# A nanobody against a halobacterial enzyme

The target is a putative gamma-glutamylcyclotransferase from Halobacteria, or possibly one domain of it: MTVEHTCFVYGTLTDPARVEAVVGSADAAHLGPAILDGLHRVEGEYPTLAPGGSVEGSLLAVDDPGLDALDEYEGVDRGLYVRVAVSCSHPEVDADCVWTYVGEPTRLDAAAEWPGDRSFESRVQDGVADCTVVGPRS

The starting nanobody is: QVQLAESGGGLVQPGGSLRLSCSASGGFFPNAVMGWYRQAPGKQRELVASISNILTVNTNYADSVKGRFTISRDNVEKRVYLEMNNLKPEDTAVYYCNADPLHTDYWGQGTQVTVSS

Here is the predicted structure of the unmutated complex.
Amino acid sequence: MTVEHTCFVYGTLTDPARVEAVVGSADAAHLGPAILDGLHRVEGEYPTLAPGGSVEGSLLAVDDPGLDALDEYEGVDRGLYVRVAVSCSHPEVDADCVWTYVGEPTRLDAAAEWPGDRSFESRVQDGVADCTVVGPRS
Amino acid sequence: QVQLAESGGGLVQPGGSLRLSCSASGGFFPNAVMGWYRQAPGKQRELVASISNILTVNTNYADSVKGRFTISRDNVEKRVYLEMNNLKPEDTAVYYCNADPLHTDYWGQGTQVTVSS
Repeated sequence: MTVEHTCFVYGTLTDPARVEAVVGSADAAHLGPAILDGLHRVEGEYPTLAPGGSVEGSLLAVDDPGLDALDEYEGVDRGLYVRVAVSCSHPEVDADCVWTYVGEPTRLDAAAEWPGDRSFESRVQDGVADCTVVGPRS
Repeated sequence: QVQLAESGGGLVQPGGSLRLSCSASGGFFPNAVMGWYRQAPGKQRELVASISNILTVNTNYADSVKGRFTISRDNVEKRVYLEMNNLKPEDTAVYYCNADPLHTDYWGQGTQVTVSS
């Protein structure tokens, strides 16, 4: 049984051709533009997110093998990015939450700070509790 | 950080063959999405072929080049190749090597391919 996942993406994965290269064309579809309220993009060697502001991106639907491919591309097992759930109120998404990827700032040489002294993943999970992915502003 | 250099372009007659090569340095080459794009005068840059090794090897081609072009990579030598067979005048363009090691595109300077009698 294939389970569909929705991800907010904000880098090269907003390009359908790049998604196809990562996950294969049969396993993915962009659902349209989106805004993540409560985080903003920070540049480093590779981009990441930090608390505050907003960031434009896209919603990407994938199945279980597609999500595994995204995790591999994002280096989740290598500690480069973490995948966390963020609340969603987007017209193209029925689910209450969507995934997004947040890069570990010291690993990416990025000037981003996430409050707290627990694991990076836990700090990000806490920091996004009030964030929401929404549709593009009218 | 990541640097890309293309070679192998040139002038060739219709029906001929060329092999483009791209050398890469820096970054995580084995995990990067690599590709070839091309841009003809007055046109937008377009994807020709891509290759990745994310869980499995995935290759993708533009419809206009399927069956004629083959992308491949050599992770030991950090090279990406585009073998172009049965070349046509509409294949004339500057060809660019592309790498996406993680959320960021890197581009080479391009190599000219001209298909003309």

The site spans two helical stretches of the target, one carrying R18 and A21, the other running from D68 to E74. Beside them lie target Y46, P47, L80 and Y81. Numbering is sequential along each chain, not by an antibody scheme.

Every structure and binding outcome here is a computer prediction, not a measurement. Each mutant is made from, and compared with, the best design so far, called the reference.

## Contacts across the three loops

Binder G27 in CDR1 grazes target Y46, and S50 in CDR2 grazes target A21. What does G27L/S50N do?

Result: Predicted binding is improved, and this mutant becomes the reference. L27 has no steady contact, and N50 only brushes target A17 and A21. Elsewhere, binder F28 and V33 gain packing on target R78 and A21, respectively, and binder N58 hydrogen-bonds to that alanine's backbone. The benefit may be indirect, and neither mutation can claim it alone.

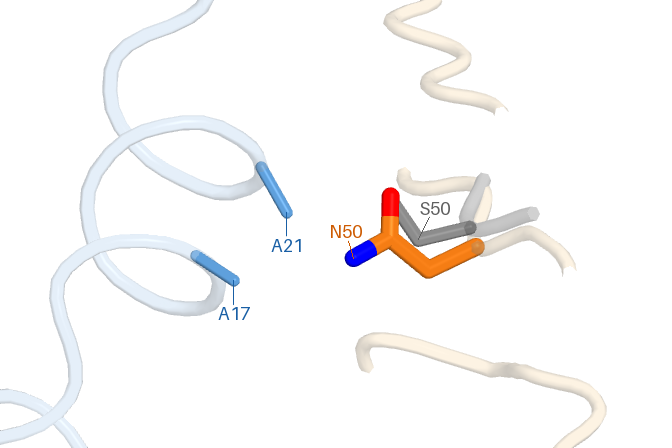
S50N beside target A17 and A21, with the old side chain gray, the new one orange and target residues blue. Dashes in these pictures mark polar contacts in a single prediction; the description keeps to bonds found in a majority of the models.

In CDR3, H103 packs against target P47, E74 and Y81 and hydrogen-bonds to Y73 and E74, while its neighbor T104 skims target T12, Y46 and P47. How does H103N/T104V fare?

Result: It badly underperforms in silico, with no reliable binding pose. Disturbing the well-connected histidine is a plausible cause, but two residues change at once.

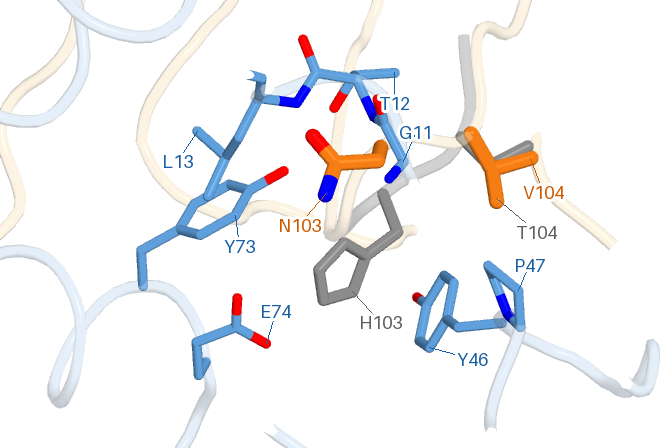
H103N/T104V overlaid on the earlier pose, near target T12, Y46, P47, Y73 and E74.

L55 in CDR2 lies against target D68, A69 and E72. What happens with L55P?

Result: Predicted affinity is far lower. Proline hardly reaches target E72, and binder I54 loses its packing on target V22. The short, rigid ring probably covers less of the helix and distorts the loop.

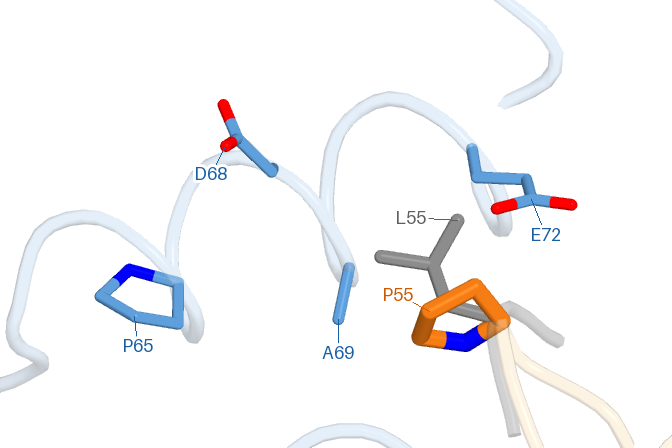
L55P with target P65, D68, A69 and E72.

Return to binder H103, set among target P47, Y73, E74 and Y81. What about H103T alone?

Result: The predicted effect is strongly negative, and no dependable pose emerges. Threonine, short and branched near the backbone, may be unable to place its polar group where this site needs one.

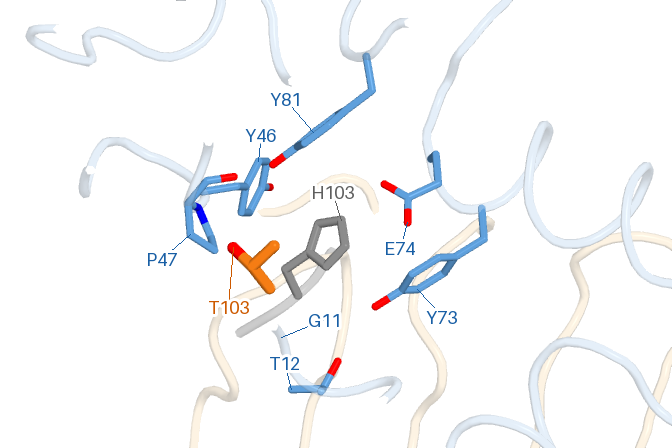
H103T overlaid on the earlier pose, among target P47, Y73, E74 and Y81.

## Around target A21

S52 in CDR2 hydrogen-bonds to the backbone of target A21. What follows from S52G?

Result: Predicted binding is sharply reduced. The bond disappears, and binder I54 comes away from target V22 and A69. Binder N50 and T56 find new backbone bonds, apparently without compensating. The serine hydroxyl likely holds CDR2 in register.

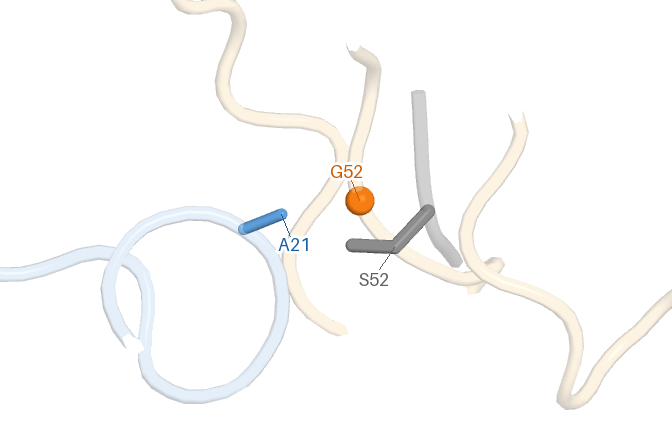
S52G next to target A21.

V33 in CDR1 rests on target R18 and A21. Where does V33W lead?

Result: The mutation is predicted to weaken binding greatly, leaving no trustworthy pose. There is probably too little room for an indole ring against this helix.

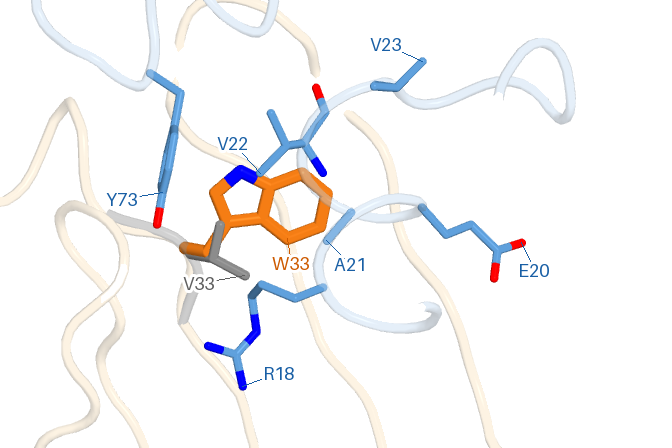
V33W overlaid on the earlier pose, near target R18, A21, V22 and Y73.

## CDR3 and the neighboring CDR1

Binder L102 nestles among target Y46, Y73, E74 and Y81. How does L102Y compare?

Result: Predicted affinity is much lower. Yet tyrosine keeps those contacts, adds packing on target L80 and hydrogen-bonds to R78. The contacts do not explain the loss, a reminder that touching more is no guarantee.

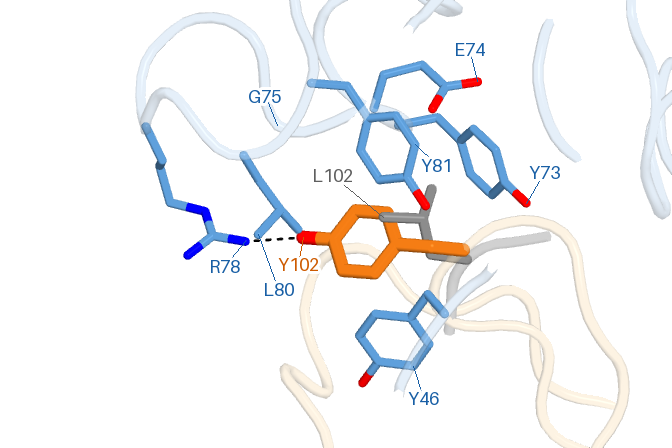
L102Y among target Y46, Y73, E74, R78, L80 and Y81.

At the base of CDR3, N98 lightly touches target R18, and D105 forms a salt bridge with it. What is the effect of N98E/D105P?

Result: This mutant falls far short of the reference in silico. E98 takes over the salt bridge and P105 packs on target T12, but binder Y37 loses its hydrogen bond to the arginine. The acid's placement may matter, or proline may strain the loop.

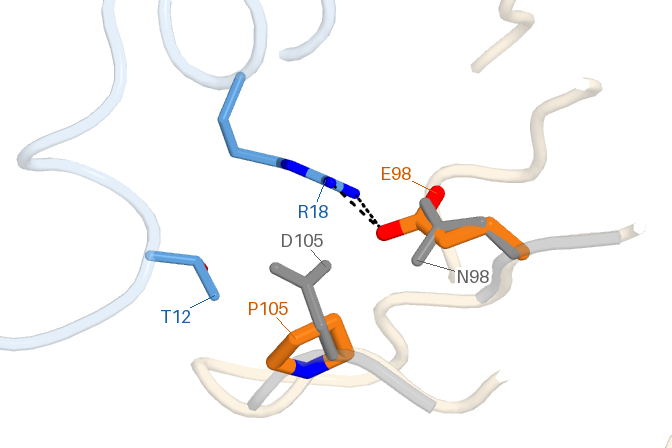
N98E/D105P with target T12 and R18.

N31 in CDR1 hydrogen-bonds to target E72, including its backbone, while Y106 in CDR3 just brushes target E45 and Y46. What comes of N31Q/Y106V?

Result: The predicted effect is heavily negative. Q31 bonds to target R78 instead, and V106 has no lasting contact. The longer amide may overshoot its original partner, though the pair leaves the cause uncertain.

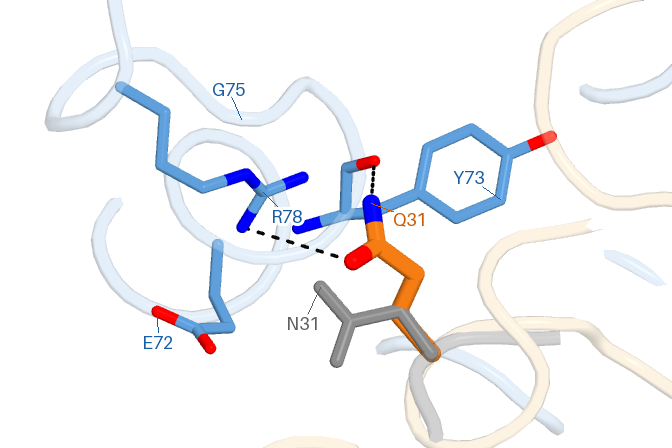
N31Q near target E72, Y73, G75 and R78.

## Position 50 and the A17–A21 face

Binder N50 makes only glancing contact with target A17 and A21. What does N50L bring?

Result: It is predicted to strengthen binding and becomes the reference. Leucine packs on both alanines, although binder V33 gives up its contact with target A21. Their methyl groups form a nonpolar patch, which likely suits leucine better than an amide.

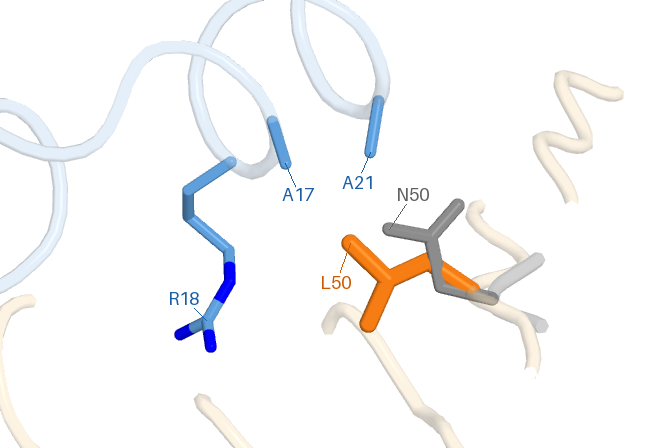
N50L facing target A17, R18 and A21.

Binder L50 now covers those alanines, and L27 grazes target Y46. How does L27M/L50K do?

Result: Predicted binding is greatly reduced, with no credible pose. Lysine is the likelier cause, since it brings a positive charge onto a nonpolar patch beside target R18, but it is not tested alone.

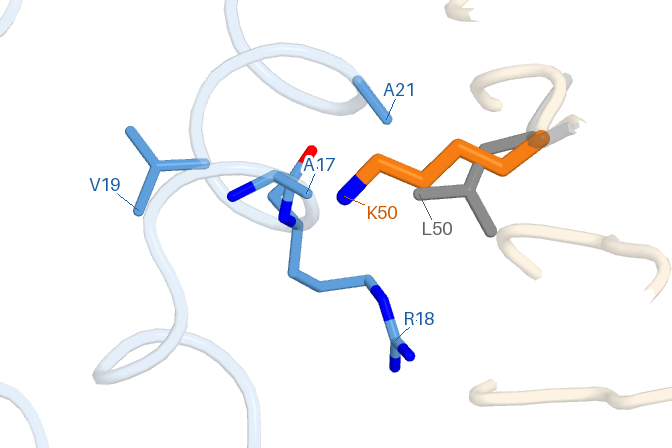
L50K overlaid on the earlier pose, near target A17, R18 and A21.

## The middle of CDR3

Binder P101 packs on target Y46. H103 retains its contacts with target P47, Y73, E74 and Y81, plus a backbone bond to T12. What happens with P101L/H103N?

Result: The mutant outperforms the reference in silico and replaces it. L101 still packs on target Y46. N103 keeps the contact with target P47 and the bonds to Y73 and E74, and adds a hydrogen bond to Y81. Binder N98 also bonds to target R18.

H103N fares very differently alongside T104V, so context matters. Removing proline may let the loop position the asparagine, though neither mutation is isolated.

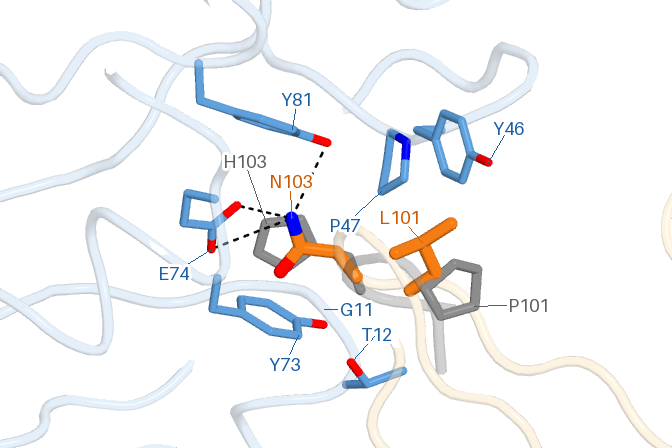
P101L/H103N with target Y46, P47, Y73, E74 and Y81.

Binder D100 hydrogen-bonds to target T12 and Y73 and forms a salt bridge with R18. L50 packs on target A17, R18 and A21. What about L50K/D100Q?

Result: Predicted affinity drops steeply, and no convincing pose is found. The pair removes a negative charge and adds a positive one near the target arginine. Either could be responsible.

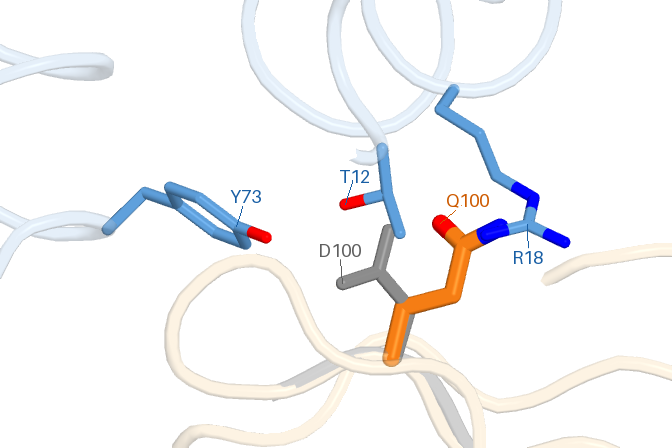
D100Q overlaid on the earlier pose, with target T12, R18 and Y73.

## The edge beside target Y46

Binder Y106 skims target E45 and Y46, while L50 still lies on target A17, R18 and A21. What does L50I/Y106F change?

Result: Predicted binding is essentially unchanged, so the reference stays. I50 packs only on target A21, while F106 settles against target Y46. Both swaps may be harmless, or a loss may offset a gain.

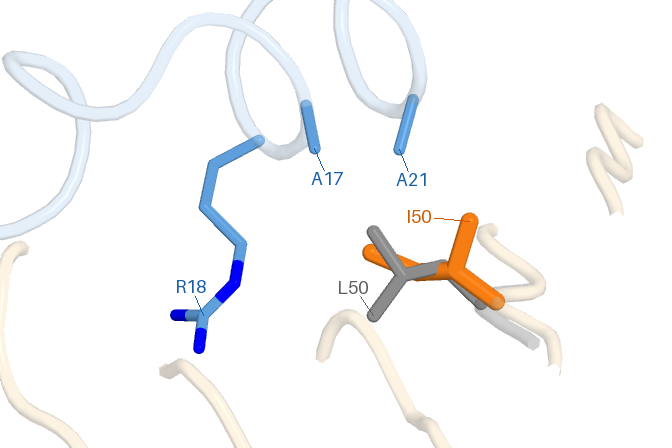
L50I beside target A17, R18 and A21.

Binder Y106 thus keeps its light touch on target E45 and Y46. How does Y106D compare?

Result: Predicted affinity is about the same, and the mutation is not kept. Aspartate makes no steady contact, suggesting that this position contributes little. That points toward N31Q as the trouble in N31Q/Y106V.

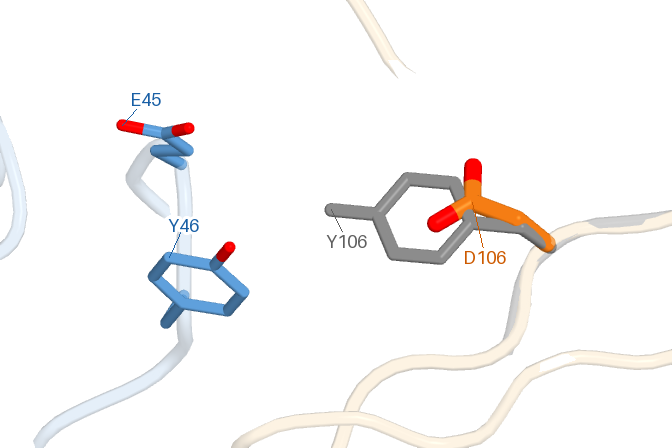
Y106D near target E45 and Y46.

Binder T104 now packs on target Y46. What does T104V do by itself?

Result: The predicted effect is neutral, and the reference stands. The similarly shaped valine keeps that packing, although binder N98 and N103 lose bonds to target R18 and Y81, respectively. The threonine hydroxyl seems dispensable in this background.

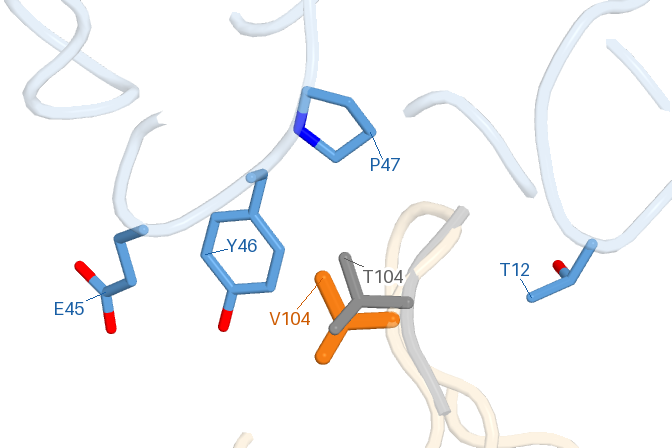
T104V with target T12, E45, Y46 and P47.

## What this target wants

The best design carries G27L, S50L, P101L and H103N, and its predicted binding is far better than the start's: QVQLAESGGGLVQPGGSLRLSCSASGLFFPNAVMGWYRQAPGKQRELVALISNILTVNTNYADSVKGRFTISRDNVEKRVYLEMNNLKPEDTAVYYCNADLLNTDYWGQGTQVTVSS

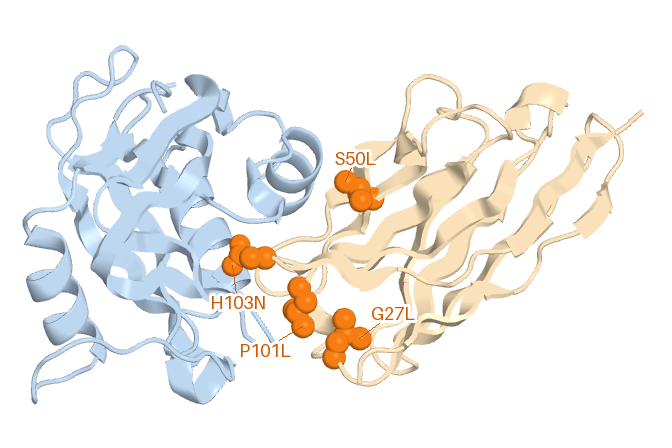
The final complex, with the target pale blue, the binder pale orange and side chains that differ from the start as orange spheres.

Against the target's A17–A21 face, the predictions favor a medium-sized nonpolar residue at binder position 50, a compact valine at 33 and the serine hydroxyl at 52. On the other helix, they favor binder I54 and L55 for packing and N31 for bonding to target E72.

In CDR3, the favored design surrounds target R18 with binder D100, D105 and N98, helped by framework Y37. It sets binder L102 among the target's aromatic rings and a hydrogen-bonding residue at 103, either histidine or, alongside L101, asparagine. Positions 104 and 106 appear more forgiving.

The predictions argue against tryptophan at 33, glycine at 52, proline at 55, tyrosine at 102 and threonine at 103. With less certainty, since the evidence comes from paired mutations, they also disfavor lysine at 50, glutamine at 31 and rearranging the acids around target R18.